Q: The target is a DUF1798 family protein from Bacillaceae: MDSLILLEELTKQLLDYNKVFVQTFEQTREKNEDGDFYSEVKPFADKVKIINDQWKEAALKETVFLGRNGIASRQIELAHEHVEKLSIQAFFVKTSRYTFINSSRTVDYTLSSILEKIAGTGKVL

The starting antibody Fv, numbered sequentially along each chain: VH: EVQLLESGGDLIQPGGSLRLSCAASGVTISDYFMSWVRQAPGKGLEWVSIIDDEGDTYYADSVKGRFTISRDNSKNTLYLQMHSLRAEDTAVYYCARSLIFSPMDVWGKGTTVTVSS VL: DIVMTQSPSFLSASVGDRVTITCRASQGVSFVLAWYQQKPGKAPKLLIQAASELQSGVPSRFSGSGSGTEFTLTISSLQPEDFATYYCQQYLEAPLTFGQGTKVEIK

Here is the predicted structure of the unmutated complex.
Amino acid sequence: MDSLILLEELTKQLLDYNKVFVQTFEQTREKNEDGDFYSEVKPFADKVKIINDQWKEAALKETVFLGRNGIASRQIELAHEHVEKLSIQAFFVKTSRYTFINSSRTVDYTLSSILEKIAGTGKVL
Amino acid sequence: EVQLLESGGDLIQPGGSLRLSCAASGVTISDYFMSWVRQAPGKGLEWVSIIDDEGDTYYADSVKGRFTISRDNSKNTLYLQMHSLRAEDTAVYYCARSLIFSPMDVWGKGTTVTVSS
Amino acid sequence: DIVMTQSPSFLSASVGDRVTITCRASQGVSFVLAWYQQKPGKAPKLLIQAASELQSGVPSRFSGSGSGTEFTLTISSLQPEDFATYYCQQYLEAPLTFGQGTKVEIK
């Protein structure tokens, strides 16, 4: 199957991770205690990285489709970068809420846009 | 209709202190991000500070340690407490509102601070 | 801090001209970029959010484009009421930062 189906699956997984980033961020602020780097942060970030890298590769293979639908390859690269940073930043009390929430929102916007455009391919008459 | 009205601008000597107020109507400021933005005479806009809907505060490097943003939700009023004022702080000070993930869509008319010997 | 640099700082143009203003960010800001218009003695007015989304009531001759580090504001046919100073602003991260401004005057 079809590279768009793979992209759809990976995009949904990153959307789920983005929700986990926000939840983790809120828990870190509530506890007022940083996550332990080796037992919490690194293992989580490593799991996210596997999916995030696969997602980026799948999305960049679809740049013609995405570009026609208003999603530039630079948006893919920036979303990938934000996902990587969010997966770590969520565990630190000093993380700026303003920057964290905005970065999470840009990720949500890009990923949701991709899902919307993929869903649109099923509306051919 | 949302309105923001700044007050408290004055002429003051270097090293002095001043508190600006921004009274809001038609909006509950605790539901929004609130900013102070300043503009020196003949110069561009400079963002000064923002307070988010949860009360976290952020400052431009040029004012860190000297200025404090705050709000009083019962009075629906935003404040900027300024200490150790310098000549380069001379400006019109605007308050502005934004939503999460949005730029500043409502601005006050400004209040003028002049720091001069 | 993310530095926003506008060009040109000043331009002179005639009514009916196409005007283009550029804004460059020192780091990527995705599409989280606003454009404001300010007339003398007035507060700034938001024109565009999210790099390209016009605010309600803003004439369609205004348009924005770009993402990442390079953005443009275009006025397709300059009108007398468009003579003002224009600012870009990133609002992705704090500290929020404005460009230095572009003053547009009538020839």
């Amino acid at each position: 199957m079809d590279s768009l189906i793979l992209l759809e699956e990976l995009t949904k997984q990153l959307l789920d991770y983005n929700k986990v980033f926000v939840q983790t961020f809120e828990q870190t602020r509530e506890k007022n205690e940083d996550g332990d780097f080796y037992s919490e942060v690194k293992p989580f970030a490593d799991k996210v990285k596997i999916i995030n890298d696969q997602w980026k590769e799948a999305a960049l293979k679809e740049t013609v489709f995405l570009g026609r639908n208003g999603i530039a390859s630079r948006q893919i690269e920036l979303a990938h970068e934000h996902v990587e940073k969010l997966s770590i930043q969520a565990f630190f009390v000093k993380t700026s809420r303003y920057t964290f929430i905005n970065s999470s929102r840009t990720v949500d916007y890009t990923l949701s846009s991709i899902l919307e455009k993929i869903a649109g391919t099923g509306k051919v008459l | 209709e949302v309105q923001l009205l700044e007050s408290g601008g004055d002429l003051i000597q270097p090293g002095g202190s001043l508190r600006l107020s921004c009274a809001a109507s038609g909006v509950t400021i605790s539901d929004y991000f609130m900013s102070w933005v300043r503009q020196a005479p003949g110069k561009g806009l400079e963002w000064v500070s923002i307070i988010d809907d949860e009360g976290d505060t952020y400052y431009a490097d040029s004012v860190k340690g000297r200025f404090t943003i705050s709000r009083d939700n019962s009075k629906n009023t935003l404040y900027l407490q300024m200490h150790s004022l310098r000549a380069e702080d001379t400006a019109v000070y605007y308050c502005a509102r934004s939503l999460i993930f949005s730029p500043m869509d409502v601005w006050g008319k400004g209040t003028t601070v002049t720091v001069s010997s | 801090d993310i530095v926003m640099t506008q060009s040109p700082s000043f331009l002179s143009a005639s009514v009916g001209d196409r005007v283009t203003i550029t804004c460059r960010a020192s780091q990527g800001v995705s599409f989280v970029l606003a454009w404001y218009q300010q007339k003398p003695g007035k507060a700034p007015k938001l024109l565009i959010q999210a790099a390209s989304e016009l605010q309600s009531g803003v004439p369609s001759r205004f348009s924005g484009s770009g993402s990442g580090t390079e953005f443009t504001l275009t006025i397709s046919s300059l009108q007398p009421e468009d003579f003002a100073t224009y600012y870009c602003q990133q609002y992705l991260e704090a500290p929020l930062t404005f460009g230095q401004g572009t003053k547009v005057e009538i020839k």

A: All structures and outcomes here are computed, and none has been checked by experiment.

Q: The first trial combines VH Phe101Val and VL Ser30Arg. Phe101, in CDR-H3, rests on target Asn102, Arg105 and Thr106, while Ser30 grazes target Leu78 and Thr106. What happens?

A: The pair badly underperforms the starting design in silico, with no reliable pose. Valine may be too short to cover that helical surface, or arginine may crowd the edge; their effects cannot be separated.

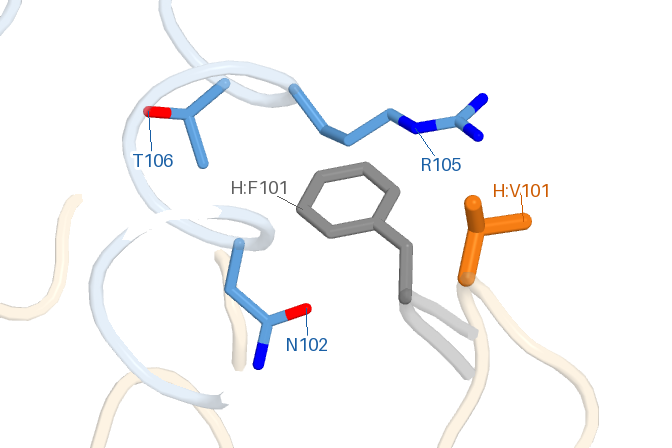
VH Phe101Val, old side chain gray and new orange, with target Asn102, Arg105 and Thr106 in blue. Each close-up shows one of several predicted models, with close polar atoms joined by dashes; the discussion ignores those that don't recur across predictions.

Q: In CDR-L3, VL Tyr91 hydrogen-bonds through its backbone to target Tyr98 and Asn102. VL Leu92 also bonds to that asparagine through its backbone, and leans on it. How do Tyr91Asp and Leu92Gly fare together?

A: They make a far poorer predicted binder that cannot be confidently placed. Backbone bonds depend on loop shape, which these side chains may help maintain.

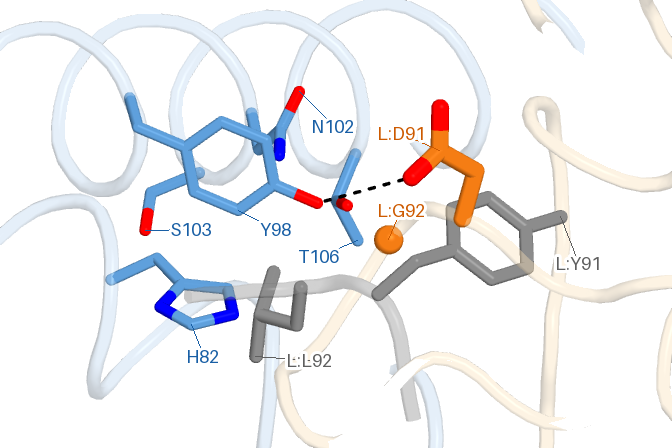
VL Tyr91Asp and Leu92Gly with target Tyr98, Asn102 and Thr106.

Q: VH Phe33, in CDR-H1, lies against target Tyr98. What does Phe33Ile do?

A: It outperforms the start by a wide margin in silico and becomes the template, the design that further mutations build on. Isoleucine touches the same tyrosine, so the contacts do not explain the gain. A smaller hydrophobic side chain may simply fit better.

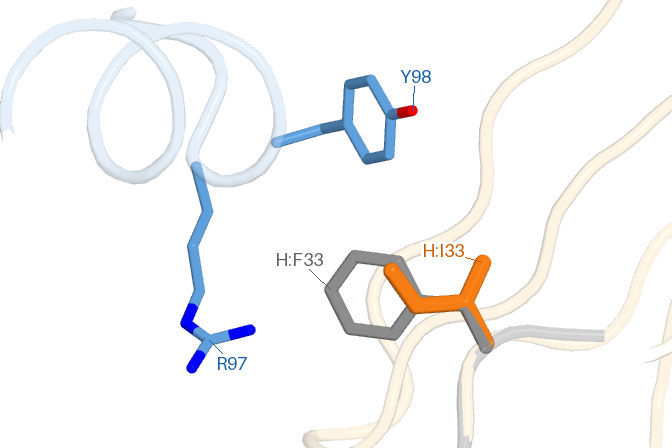
VH Phe33Ile with target Arg97 and Tyr98.

Q: What about VL Leu92Asn alone, changing the leucine that leans on target Asn102?

A: Predicted binding is much poorer, and no dependable pose emerges. Asparagine has the same backbone groups, which suggests that leucine's nonpolar side chain matters for packing or loop shape.

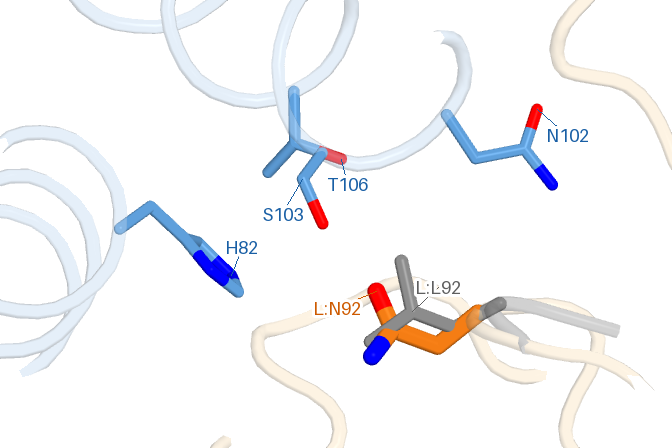
VL Leu92Asn with target His82, Asn102, Ser103 and Thr106.

Q: VL Ala94 and Leu96 both touch target Tyr98, and Ala94's backbone bonds to target Thr99. How does Ala94Gly with Leu96Ile compare?

A: It falls far below the template in silico, without a settled pose. Glycine could loosen the loop, or isoleucine's earlier branching could spoil the fit against the ring.

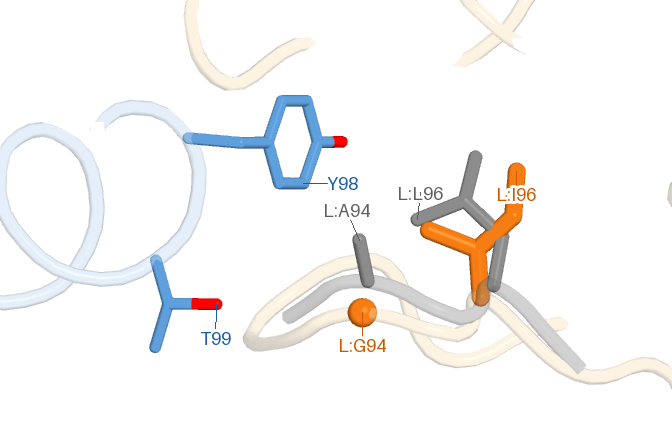
VL Ala94Gly and Leu96Ile with target Tyr98 and Thr99.

Q: VH Asp52, in CDR-H2, forms a salt bridge with target Arg97. What if Asp52Leu accompanies VL Leu96Met, beside target Tyr98?

A: The result is a much poorer predicted binder, its position uncertain. Taking a charged partner from the arginine is a plausible cost, though the methionine could also contribute.

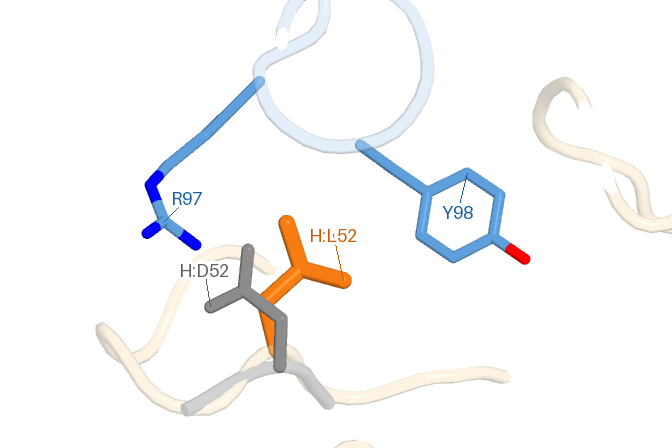
VH Asp52Leu with target Arg97 and Tyr98.

Q: VL Phe31, in CDR-L1, covers target Thr106 and Tyr109. How does Phe31Asp do?

A: It underperforms severely in silico and yields no trustworthy pose. A carboxylate may be costly to shield from water against these uncharged residues.

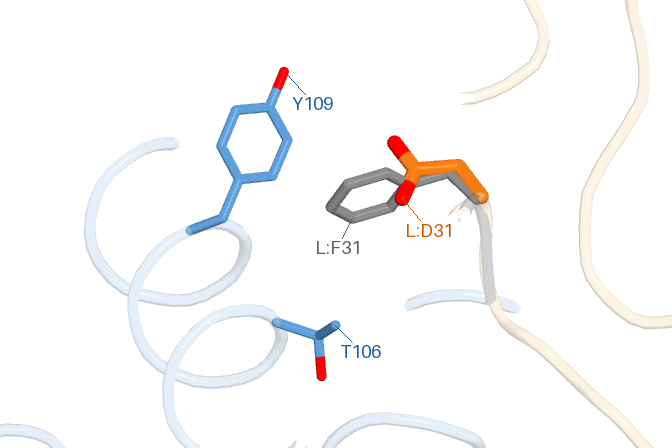
VL Phe31Asp with target Thr106 and Tyr109.

Q: Its neighbor, VL Val32, only brushes target Thr106. What comes of Val32Ala?

A: It is a poorer predicted binder. Alanine makes no lasting target contact, although VL Ser30 now settles against that threonine. Valine may fill a small space or brace the loop.

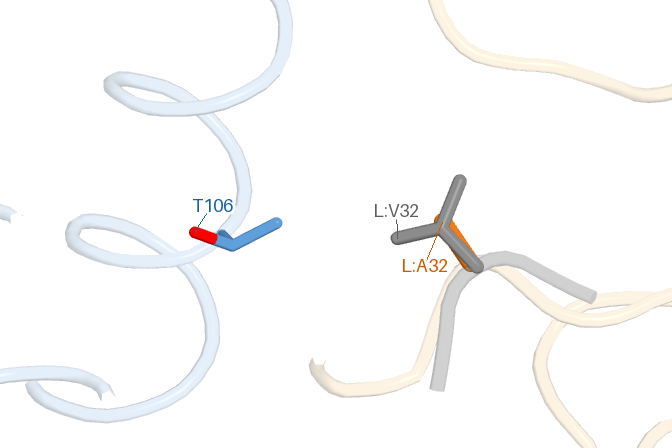
VL Val32Ala with target Thr106.

Q: Consider VL Phe31Asn with VL Leu92His, replacing the ring on target Thr106 and Tyr109 and the leucine on target Asn102.

A: In silico, this design trails the template by a long way and has no convincing pose. Both positions become more polar, which may suit them poorly, but neither mutation can be singled out.

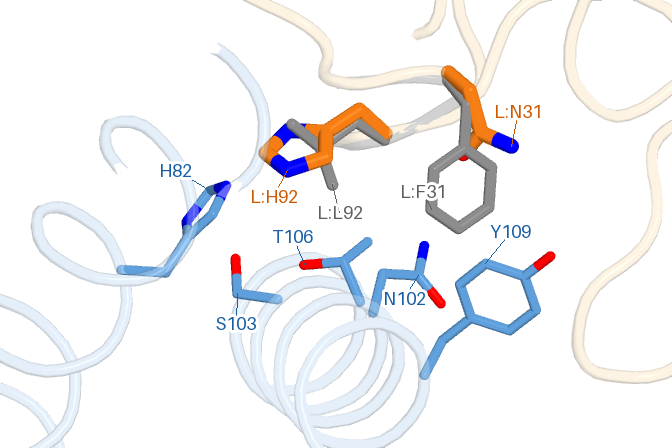
VL Phe31Asn and Leu92His with target Asn102, Thr106 and Tyr109.

Q: VH Ile100, in CDR-H3, makes only glancing contact with target Arg105. What does Ile100Leu change?

A: It gives a better predicted binder and becomes the template. Leucine nestles against target Tyr98 and Ile101. VH Phe101 gains a backbone hydrogen bond to target Asn102, and VL Ser30 meets target Thr106. Branching farther from the backbone probably lets the side chain reach this hydrophobic patch.

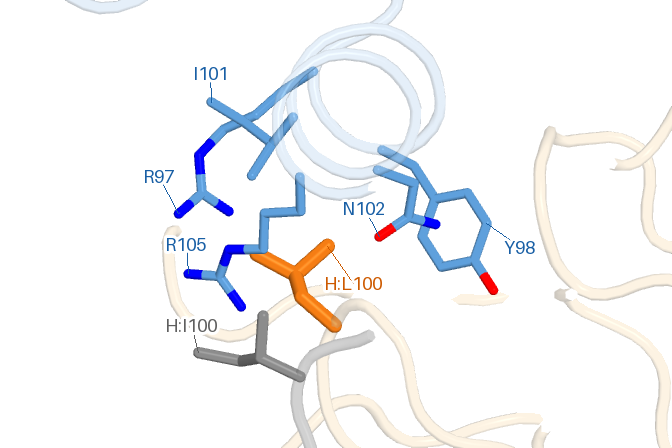
VH Ile100Leu with target Tyr98, Ile101 and Arg105.

Q: VH Tyr58 lies against target Ser96 and Tyr98 and hydrogen-bonds to the backbone of target Arg97 and Tyr98. How does Tyr58Asp fare?

A: It underperforms the template in silico. Aspartate makes just a hydrogen bond to target Ser96, and VL Ser30 loses its contact with target Thr106. The new bond apparently cannot make up for what tyrosine supplies in this template.

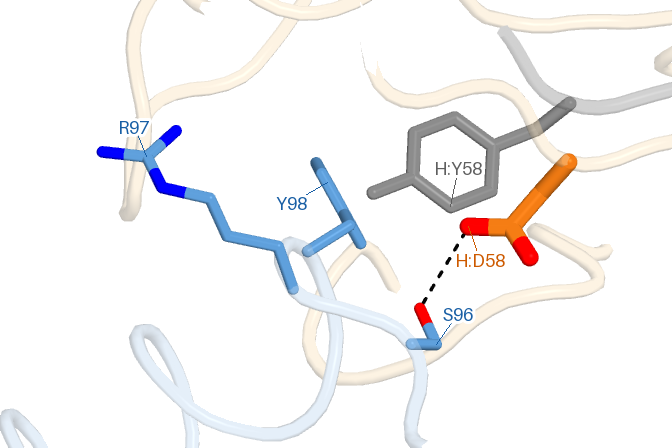
VH Tyr58Asp with target Ser96, Arg97 and Tyr98.

Q: VH Asp53 also forms a salt bridge with target Arg97. What about Asp53Trp?

A: Predicted binding drops sharply, leaving no credible pose. Tryptophan removes a negative charge and adds considerable bulk, and either could disrupt the acidic cluster around the arginine.

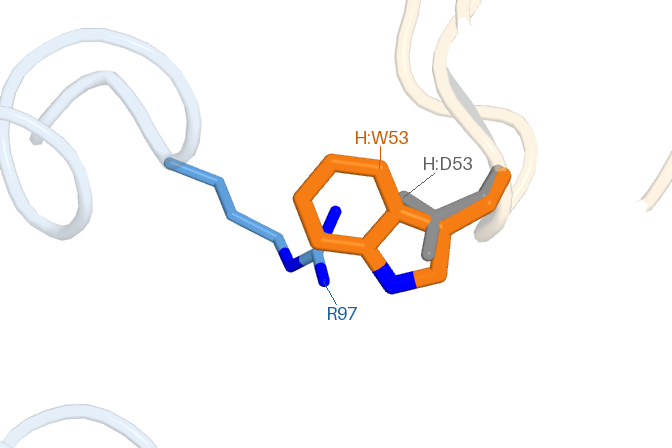
VH Asp53Trp with target Arg97.

Q: VH Leu100 sits against target Tyr98 and Ile101. How does Leu100Asn compare?

A: This is a poorer predicted binder. Asparagine merely skims target Arg105. Also lost are VH Glu54's salt bridge to target Arg29, VH Tyr58's packing against target Ser96, and VH Phe101's backbone bond to target Asn102. A short polar side chain seems unable to hold the patch, and nearby contacts may loosen with it.

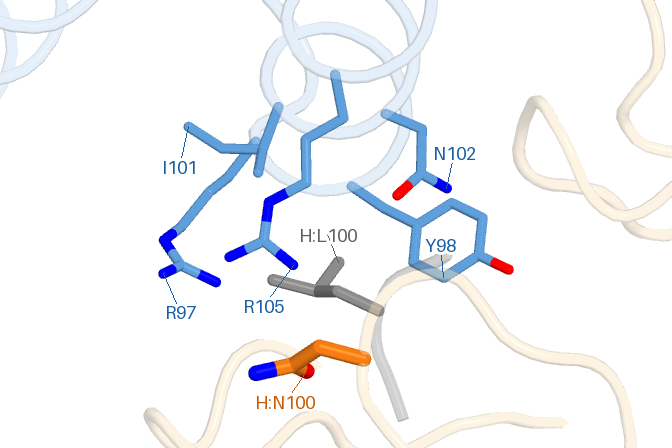
VH Leu100Asn with target Tyr98, Ile101 and Arg105.

Q: And VH Leu100Gln with VL Leu96Asn? Both leucines contact target Tyr98, and the VH one also reaches target Ile101.

A: The pair roughly matches the template in silico and is not carried forward. Glutamine touches target Ile101 and hydrogen-bonds to target Asn102 and the backbone of target Tyr98. Asparagine both touches and hydrogen-bonds to that tyrosine, while VL Ala94 loses its bond to target Thr99. Polar groups seem acceptable here when they find partners, which glutamine's length may allow.

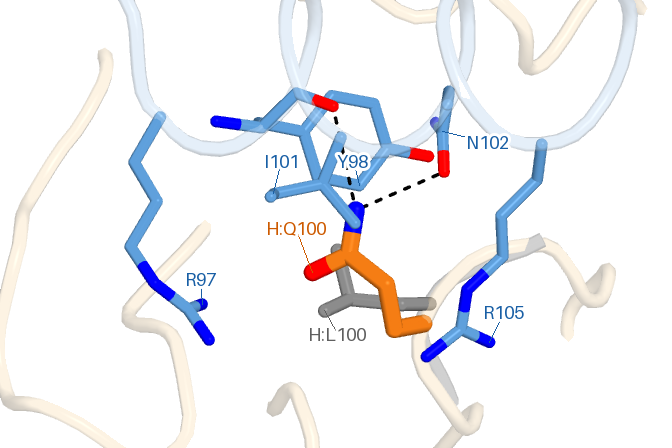
VH Leu100Gln with target Tyr98, Ile101 and Asn102.

Q: What happens with VL Leu96Arg, at that same contact with target Tyr98?

A: It underperforms heavily in silico, and its placement is unresolved. A long, positively charged side chain probably cannot be accommodated beside the enclosed tyrosine.

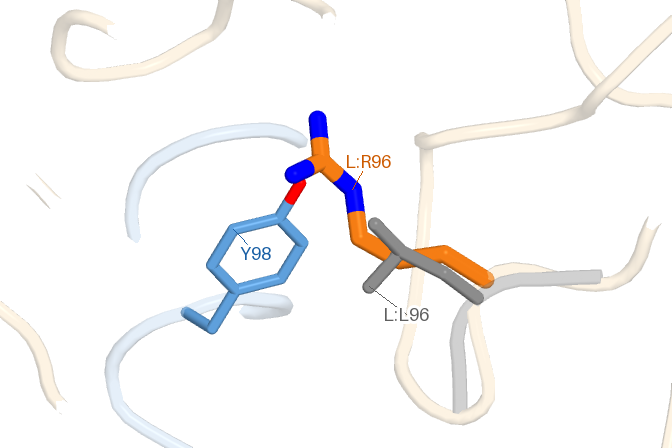
VL Leu96Arg with target Tyr98.

Q: Take VH Tyr58Glu with VH Leu100Phe. The tyrosine engages target Ser96, Arg97 and Tyr98, and the leucine touches target Tyr98 and Ile101. How does the pair do?

A: It outperforms the template in silico and replaces it. Phenylalanine spans target Arg97, Tyr98 and Ile101, while glutamate hydrogen-bonds to target Ser96. VH Asp56 now also rests against target Arg97, and VL Ser30 leaves target Thr106. Broader ring packing may help, as may glutamate's longer reach compared with aspartate, but neither mutation is tested alone.

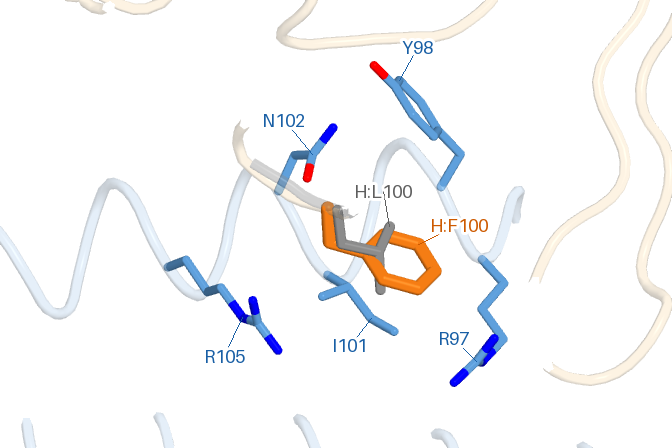
VH Leu100Phe with target Arg97, Tyr98 and Ile101.

Q: In this template, VL Phe31 touches only target Tyr109. What does Phe31Gly do?

A: Predicted binding is about level, so the template stays. Glycine has no persistent target contact, but VL Ser30 hydrogen-bonds to target His82 and returns to target Thr106, perhaps compensating. The ring looks dispensable here, so aspartate's earlier penalty may reflect its charge, although that trial uses a different template.

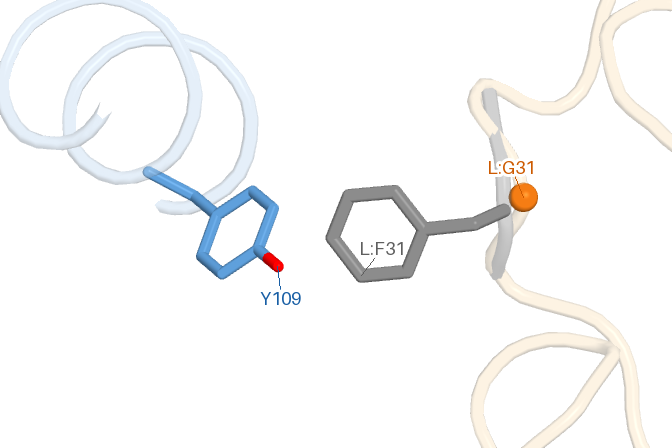
VL Phe31Gly with target Tyr109.

Q: Which design is best overall?

A: The one carrying VH Phe33Ile, Tyr58Glu and Ile100Phe, with VL unchanged. It is a far better predicted binder than the start, with a confidently modelled interface.

Its sequence is: VH: EVQLLESGGDLIQPGGSLRLSCAASGVTISDYIMSWVRQAPGKGLEWVSIIDDEGDTEYADSVKGRFTISRDNSKNTLYLQMHSLRAEDTAVYYCARSLFFSPMDVWGKGTTVTVSS VL: DIVMTQSPSFLSASVGDRVTITCRASQGVSFVLAWYQQKPGKAPKLLIQAASELQSGVPSRFSGSGSGTEFTLTISSLQPEDFATYYCQQYLEAPLTFGQGTKVEIK

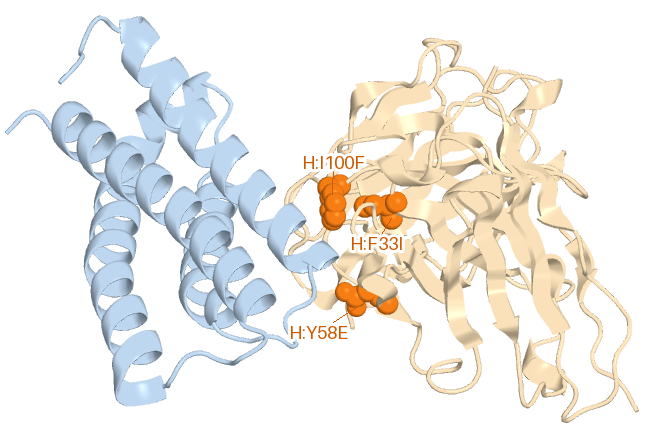
The final complex, target pale blue and binder pale orange, with side chains that differ from the start as orange spheres.

Q: What does this target want from a binder?

A: The predictions favor a mostly hydrophobic enclosure for target Tyr98, built from VH Ile33, Ile50 and Phe100 and VL Leu96. Isoleucine is preferred to phenylalanine at VH 33. VH 100 needs to reach target Tyr98 and Ile101, as leucine does and, in paired mutations, phenylalanine and glutamine do.

They also favor acidic side chains facing the target's arginines: VH Asp52, Asp53 and Glu54 for Arg97, and VH Glu54 and Asp56 for Arg29. VH Glu58 bonds to target Ser96, though its support comes only alongside VH Phe100.

Along the target helix, the best design keeps VH Phe101 over Arg105 and Thr106, with VH Phe101, VL Tyr91 and VL Leu92 making backbone bonds to Asn102. Nonpolar side chains at VL 32 and 92 appear worth keeping, while the ring at VL 31 seems optional.

The predictions argue against aspartate at VL 31, alanine at VL 32, arginine at VL 96, asparagine at VL 92 or VH 100, tryptophan at VH 53, and replacing VH Tyr58 with aspartate on its own.